A leucine on a short helix sits in the middle of the site considered here, on ribosome-binding factor A from Planctomycetota, with a tyrosine to one side and a lysine-bearing loop to the other. The binder is a 71-residue miniprotein that lays two helices across this surface. Every structure and every effect on binding below is a computational prediction, presumably a reasonable guess, and none has been measured.

Target sequence: MTRRLEKVKGLIEQEISKVILYKLQDPRINLAATLTRVEPSPDLRMAKVFVSIKGDESTQKDILYALRHAKGYIQSEIASHLQLKNTPSLTFYLDEGKRKVGMSWN

Starting binder: SAERSYRIMLMIRMMFLRIIDEVEEKYGPEAAKKMFKILARILYLISQVLQALDAYEEALESEGGEGEEEQ

Predicted structure:
Amino acid sequence: MTRRLEKVKGLIEQEISKVILYKLQDPRINLAATLTRVEPSPDLRMAKVFVSIKGDESTQKDILYALRHAKGYIQSEIASHLQLKNTPSLTFYLDEGKRKVGMSWN
Amino acid sequence: SAERSYRIMLMIRMMFLRIIDEVEEKYGPEAAKKMFKILARILYLISQVLQALDAYEEALESEGGEGEEEQ
């Protein structure tokens, strides 16, 4: 049910935030990428992961690509730390709805 | 500990992002890009130090003083 799904969502969010912050060992990700939300499917087989990335469009694309390339590692970290029987398959999206004035490096 | 390391990294990251914003305001976006590259590398190196310390703590707890005495 809904309450259990919210708990698992929160645990997944915490683990992904830690991985993004310092476990991926990519300086661009560590400083520029922030987890904004996770949308797990009701059966927990899949989860959409939305990230905000500081930088110009070229930098955002590069960092998003690096996150997508790290998908297997991120899923492994979730499985290991949360001890889930079935780790959701992650799909990463750029959270573009918050393109704010002030960080234009072009 | 891993939780302490995470909180330290969050604090440092916030400080670095604030510095980058101030550099952009004072010296422009090109200077901010250069500062970003420098601070990103420094943050990464700090993370390596913290992860090494966490690994040492975990190894000592697992091998020598694992929970049997210090539960």
């Amino acid at each position: 049910m809904t309450r259990r799904l919210e708990k698992v969502k929160g645990l997944i969010e915490q683990e992904i935030s830690k991985v993004i912050l310092y476990k991926l060992q990519d300086p661009r990700i560590n400083l520029a990428a922030t987890l904004t939300r996770v949308e797990p499917s009701p059966d927990l087989r899949m989860a959409k992961v939305f990230v905000s990335i500081k930088g110009d469009e070229s930098t955002q694309k590069d960092i998003l690509y690096a996150l997508r390339h790290a998908k297997g590692y991120i899923q492994s970290e979730i499985a290991s730390h949360l001890q889930l029987k079935n780790t959701p398959s992650l799909t990463f999206y750029l959270d573009e709805g918050k393109r704010k004035v002030g960080m234009s490096w072009n | 500990s891993a939780e302490r390391s995470y909180r330290i990294m969050l604090m440092i990251r916030m400080m670095f992002l604030r510095i980058i914003d101030e550099v952009e305001e004072k010296y422009g976006p090109e200077a901010a890009k250069k500062m970003f590259k420098i601070l990103a590398r420094i943050l990464y190196l700090i993370s390596q130090v913290l992860q090494a310390l966490d690994a040492y703590e975990e190894a000592l707890e697992s091998e020598g003083g694992e929970g049997e005495e210090e539960q």

In the starting model, the binder's Arg13, Leu17, Phe36, Ala40 and Leu43 surround that leucine, the target's Leu31. The binder's Tyr6 and Met9 lie against the target's Leu21 and Tyr22, and salt bridges join binder Glu3 to target Lys18 and binder Asp21 to target Lys54. All edits are in the binder, and each mutant is compared with its parent, the best design up to that point.

The first mutant combines p.Asp21Glu and p.Phe36Leu, and the modelled interaction gets much weaker. In the parent, Asp21 on the first helix pairs with the target's Lys54, while Phe36 on the second covers the target's Leu31 and Ala32. The mutant cannot be placed reliably on the target, so there are no new contacts to read. Both edits keep the chemical class but alter the reach, and either could be responsible.

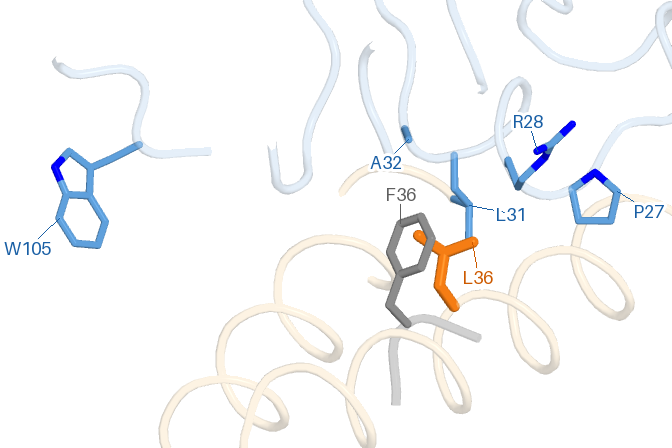
The p.Phe36Leu edit near target Leu31 and Ala32, with the old side chain in gray, the new one in orange and target residues in blue. In every panel, a dashed line is a polar contact in that particular model; only those that persist from model to model count as bonds in the text.

With p.Lys33Glu, the modelled interaction gets weaker. Lys33, on the second helix, rests against the target's Trp105, whereas the glutamate finds no lasting partner. The edit also reverses a charge in the vicinity of the target's Asp56, so repulsion may contribute.

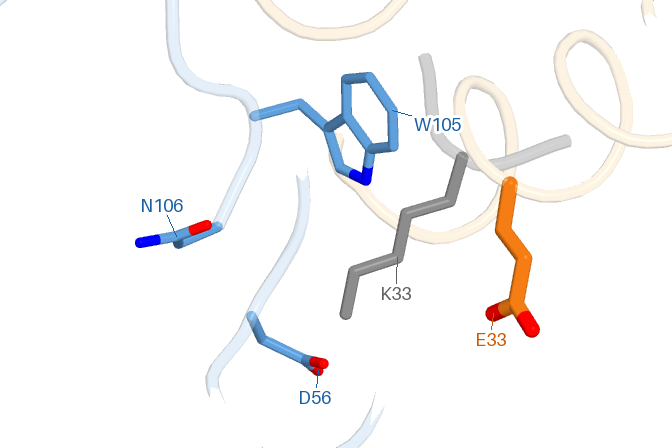
The p.Lys33Glu edit with target Asp56, Trp105 and Asn106.

Next comes p.Arg13Lys, which makes the modelled interaction much stronger. Arg13 reaches from the first helix across the target's Leu21 and Leu31, hydrogen bonding to the backbone of target Asn30, Leu31 and Ala33 and also to Thr34. Lysine keeps the contacts with the leucines and the bonds to Asn30 and Ala33 but gives up the others, and the binder's Gln51 loses its bond to the backbone of target Tyr22. A tally of bonds would therefore mislead us. Perhaps a compact ammonium group fits among these backbone carbonyls more comfortably than a broad guanidinium. This mutant becomes the parent.

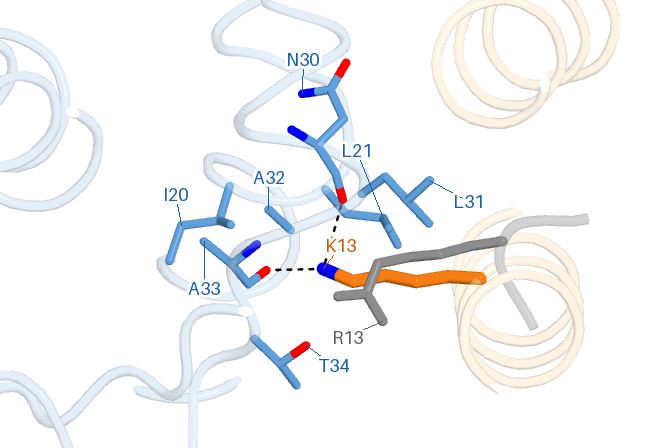
The p.Arg13Lys edit with target Leu21, Asn30, Leu31, Ala33 and Thr34.

After p.Glu24Asp, the modelled interaction is essentially unchanged. In the parent, Glu24 on the first helix lies against the target's Trp105 and hydrogen bonds to it; the shorter aspartate only grazes it. That bond seems to be worth little, and the parent stays.

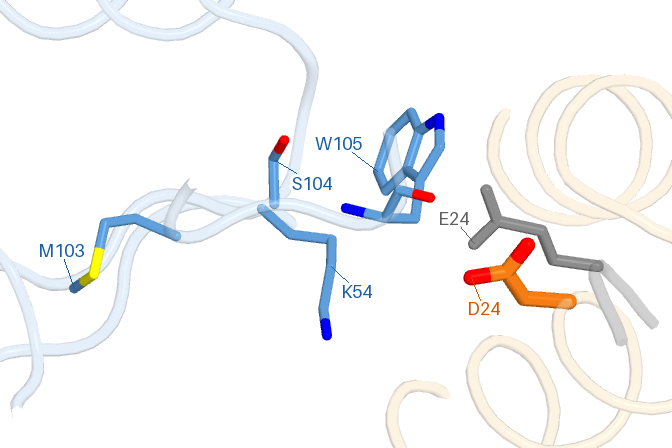
The p.Glu24Asp edit with target Lys54, Ser104 and Trp105.

The mutant p.Phe36Val has a much weaker modelled interaction. Where the phenyl ring spans the target's Leu31 and Ala32, valine scarcely reaches Leu31. The binder's Phe16 now meets that leucine, and its Lys33 leaves the target's Trp105. I take this to mean that a short, branched side chain leaves a gap its neighbours cannot make good.

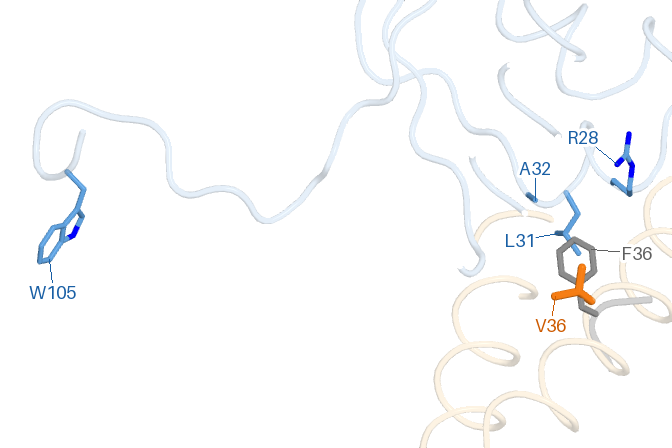
The p.Phe36Val edit with target Arg28, Leu31, Ala32 and Trp105.

Making p.Pro29Lys and p.Ala40Ser together leaves the modelled interaction about where it was. Both are on the second helix. Pro29 touches the target's Trp105 and the lysine does not, while serine takes over alanine's place against the target's Pro27 and Leu31. The binder's Glu24 also gains a salt bridge to target Lys54. A small polar residue seems tolerable at position 40, although opposing effects could be cancelling. Neither edit is kept.

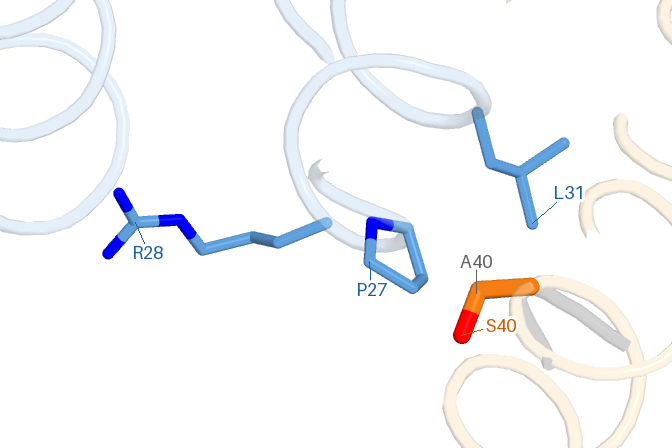
The p.Ala40Ser edit with target Pro27, Arg28 and Leu31.

With p.Met14Asn, the modelled interaction again holds level. Met14, on the first helix, only brushes the target's Thr34, and asparagine makes no persistent contact. There is apparently little to lose at this edge of the interface.

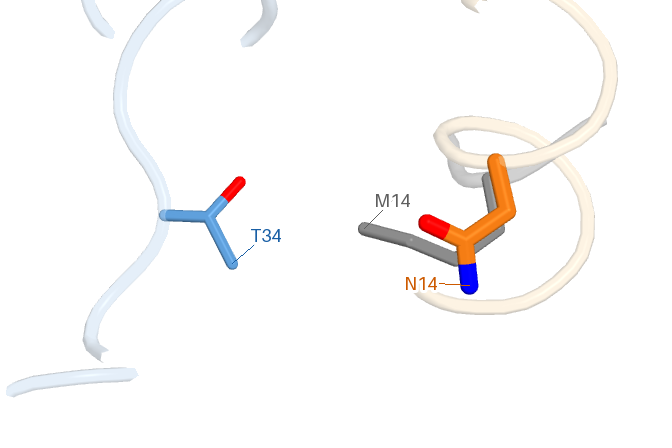
The p.Met14Asn edit beside target Thr34.

The edit p.Leu43Ala weakens the modelled interaction sharply. Leu43 extends from the second helix to the target's Asn30 and Leu31, and alanine's methyl group reaches neither. The likely cost is the loss of nonpolar cover on this side of the central leucine.

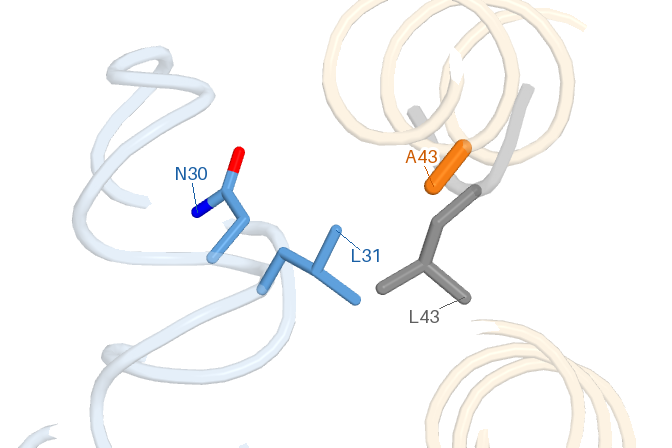
The p.Leu43Ala edit with target Asn30 and Leu31.

For p.Phe16Leu, there is no appreciable change in the modelled interaction. Phenylalanine and leucine at this first-helix position both make only glancing contact with the target's Leu31. The binder's Tyr6 picks up the target's Gln14, to no evident benefit. Being near the central leucine does not by itself seem to call for an aromatic ring.

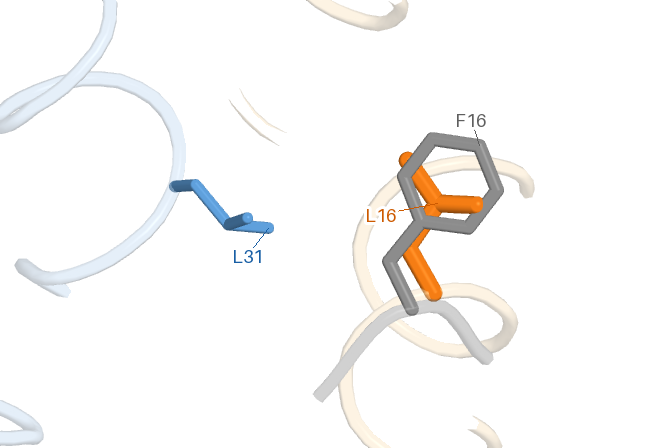
The p.Phe16Leu edit beside target Leu31.

Pairing p.Ala40Met with p.Ser47Phe makes the modelled interaction neither stronger nor weaker. Methionine keeps alanine's contacts with the target's Pro27 and Leu31 and adds Arg28. Further along the second helix, phenylalanine settles against the target's Tyr22, which serine hardly reaches. There is evidently room for both larger side chains, but the added contact brings no net gain, and the parent is retained.

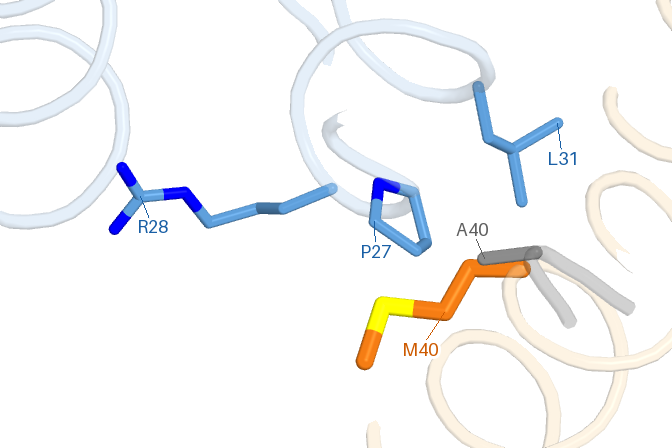
The p.Ala40Met edit with target Pro27, Arg28 and Leu31.

When p.Lys13Ile is combined with p.Phe36Glu, the modelled interaction becomes far weaker. No dependable binding arrangement emerges. Isoleucine cannot donate the hydrogen bonds that Lys13 makes to the backbone of target Asn30 and Ala33, and glutamate brings a charge to where Phe36 covers the target's Leu31 and Ala32. Both look chemically unfavourable, but this mutant cannot apportion the loss.

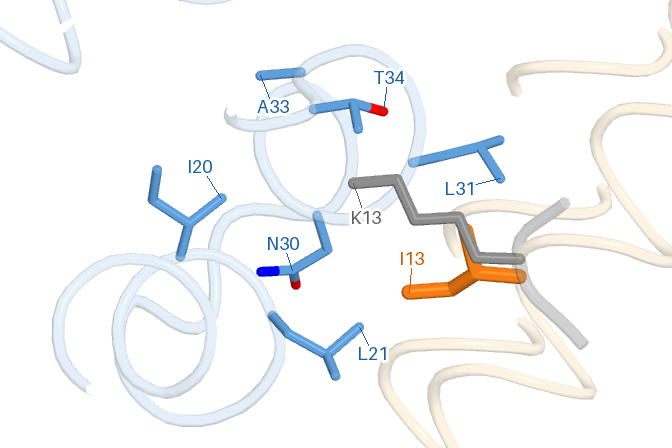
The p.Lys13Ile edit with target Leu21, Asn30, Leu31, Ala33 and Thr34.

The modelled interaction is indifferent to p.Glu24Gln. Glutamate's hydrogen bond to the target's Trp105 gives way to light contacts with target Ser104, Trp105 and Asn106. Taken with the aspartate mutant, this suggests that neither the exact length nor the charge at position 24 matters much.

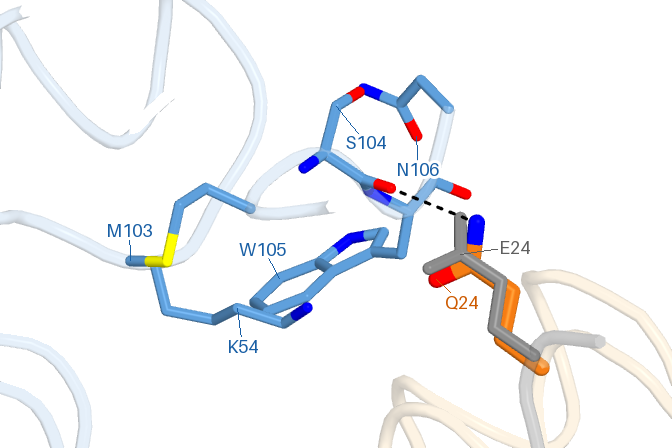
The p.Glu24Gln edit with target Lys54, Ser104, Trp105 and Asn106.

With p.Leu17Ala, the modelled interaction gets a great deal weaker. Leu17, one turn along from Lys13, lies against the target's Leu31 and Lys54. Alanine loses both and meets the target's Trp105 instead, while the binder's Lys33 loses that tryptophan. The exchange of partners hints at a local rearrangement, and the new contact seems a poor substitute for covering Leu31.

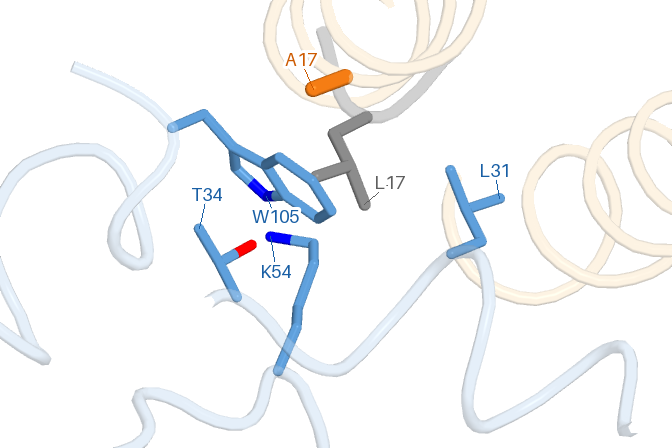
The p.Leu17Ala edit with target Leu31, Thr34, Lys54 and Trp105.

A mutant carrying p.Met14Arg and p.Leu17Val gives a weaker modelled interaction. Arginine loses methionine's marginal contact with the target's Thr34. Valine only skims the target's Leu31 and misses Lys54, and the binder's Lys33 again parts from target Trp105. Since position 14 tolerates asparagine and position 17 suffers with alanine, I suspect the shortened leucine, though the two edits are not separated here.

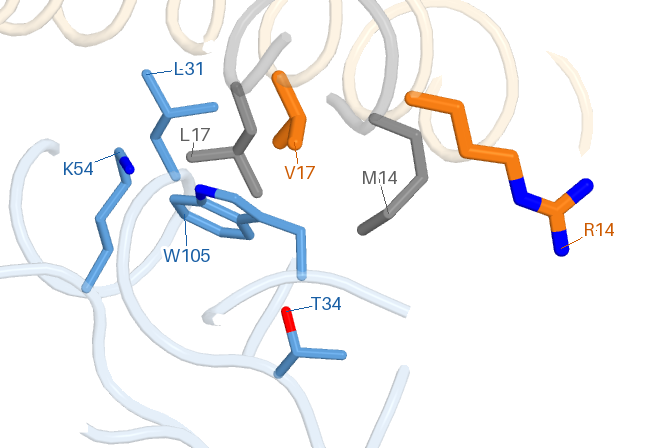
The p.Met14Arg and p.Leu17Val edits with target Leu31, Thr34, Lys54 and Trp105.

The edit p.Lys33Leu leaves the modelled interaction much the same. Leucine does not keep lysine's contact with the target's Trp105, and the binder's Gln51 regains its bond to the backbone of target Tyr22. Glutamate here loses the same tryptophan contact and fares worse, which points to its negative charge as the problem. That inference is tentative, because the two mutants have different parents.

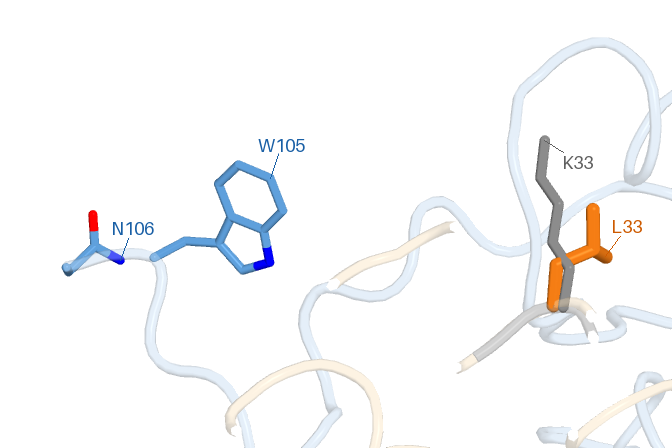
The p.Lys33Leu edit with target Trp105 and Asn106.

With p.Phe36Thr, the modelled interaction weakens. Like valine, threonine loses the target's Ala32 and makes only slight contact with Leu31; the binder's Phe16 again meets that leucine, and its Lys33 leaves target Trp105. Both side chains are probably too short to replace the ring. Threonine costs less than valine, and a new salt bridge from binder Glu24 to target Lys54 may soften the loss, but the contacts do not settle this.

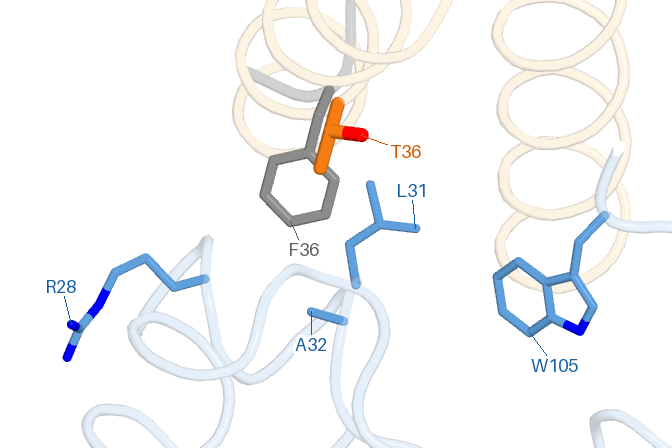
The p.Phe36Thr edit with target Arg28, Leu31, Ala32 and Trp105.

The mutant p.Leu43Val shows a far weaker modelled interaction. Valine still points toward the target's Asn30 and Leu31 but hardly touches them. As with alanine, being nonpolar is not enough, and the position appears to need leucine's reach. Valine's poorer fit to a helix could add to the cost.

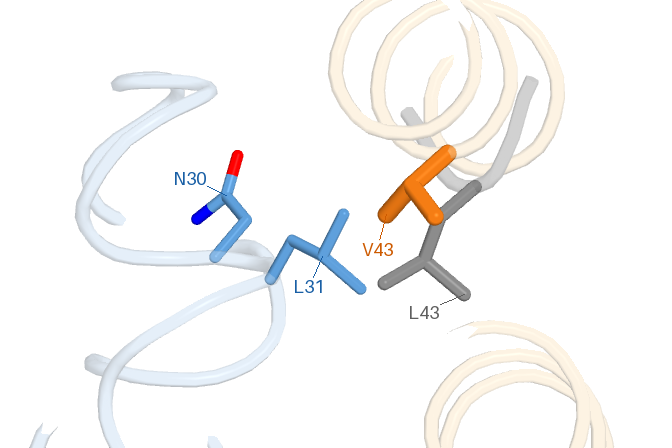
The p.Leu43Val edit with target Asn30 and Leu31.

Combining p.Ala32Gly and p.Ser47Lys makes the modelled interaction stronger. Position 32 of the binder, on the second helix, has no regular target contact as either alanine or glycine. Lys47, in contrast to the short serine, lies along the target's Tyr22 and hydrogen bonds to target Asn30 and the backbone of target Leu24. Elsewhere, binder Ser5 meets target Tyr22, binder Glu24 pairs with target Lys54, and binder Tyr44 bonds to target Gln25. Lysine offers both a nonpolar stem and a polar tip, the latter missing from the phenylalanine tried earlier. That makes it the more plausible source of the gain, although an indirect effect of the glycine cannot be excluded. Both edits are carried forward.

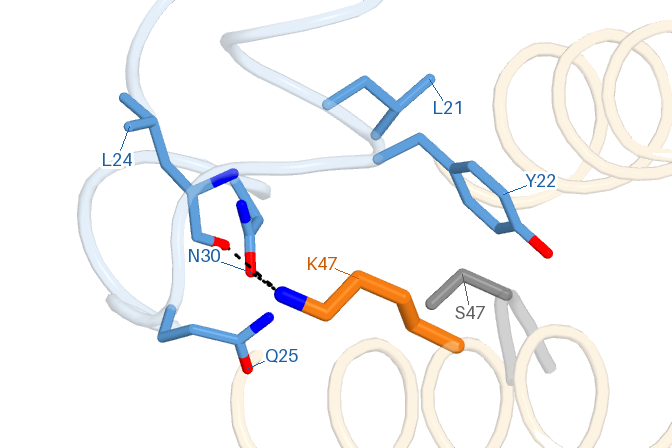
The p.Ser47Lys edit with target Tyr22, Leu24, Gln25 and Asn30.

This mutant is the best design of the run. It differs from the start by p.Arg13Lys, p.Ala32Gly and p.Ser47Lys, and its modelled interaction is much stronger, with a confidently predicted interface.

Final binder: SAERSYRIMLMIKMMFLRIIDEVEEKYGPEAGKKMFKILARILYLIKQVLQALDAYEEALESEGGEGEEEQ

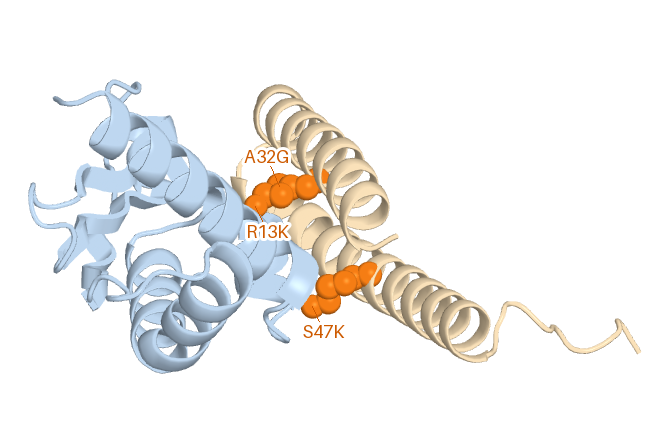
The whole final complex, with the target in pale blue, the binder in pale orange and side chains that differ from the start as orange spheres.

What the predictions favor on this target is, first, a close nonpolar collar around its Leu31, supplied by the binder's Leu17, Phe36 and Leu43. Every mutant that shortens one of these has a weaker modelled interaction, so small or beta-branched replacements are best avoided. Second, they favor long, slender hydrogen-bond donors that lie across nonpolar surface and end at the target's backbone. Lysine is preferred to arginine at binder position 13, and lysine at position 47 is supported too, though only in company with Gly32.

The binder's Tyr6, Met9 and Leu10 cover the target's Leu21 in the final model, and its Glu3 and Asp21 pair with target Lys18 and Lys54, but none of these is tested alone. Binder positions 14, 16, 24, 29 and 40 look more forgiving. Glutamate is best avoided at position 33, where the final lysine pairs with the target's Asp56. Neither added bulk at the rim nor contact with the target's Trp105 brings a clear predicted benefit, so the priority is to keep Leu31 covered and the nearby backbone hydrogen bonded.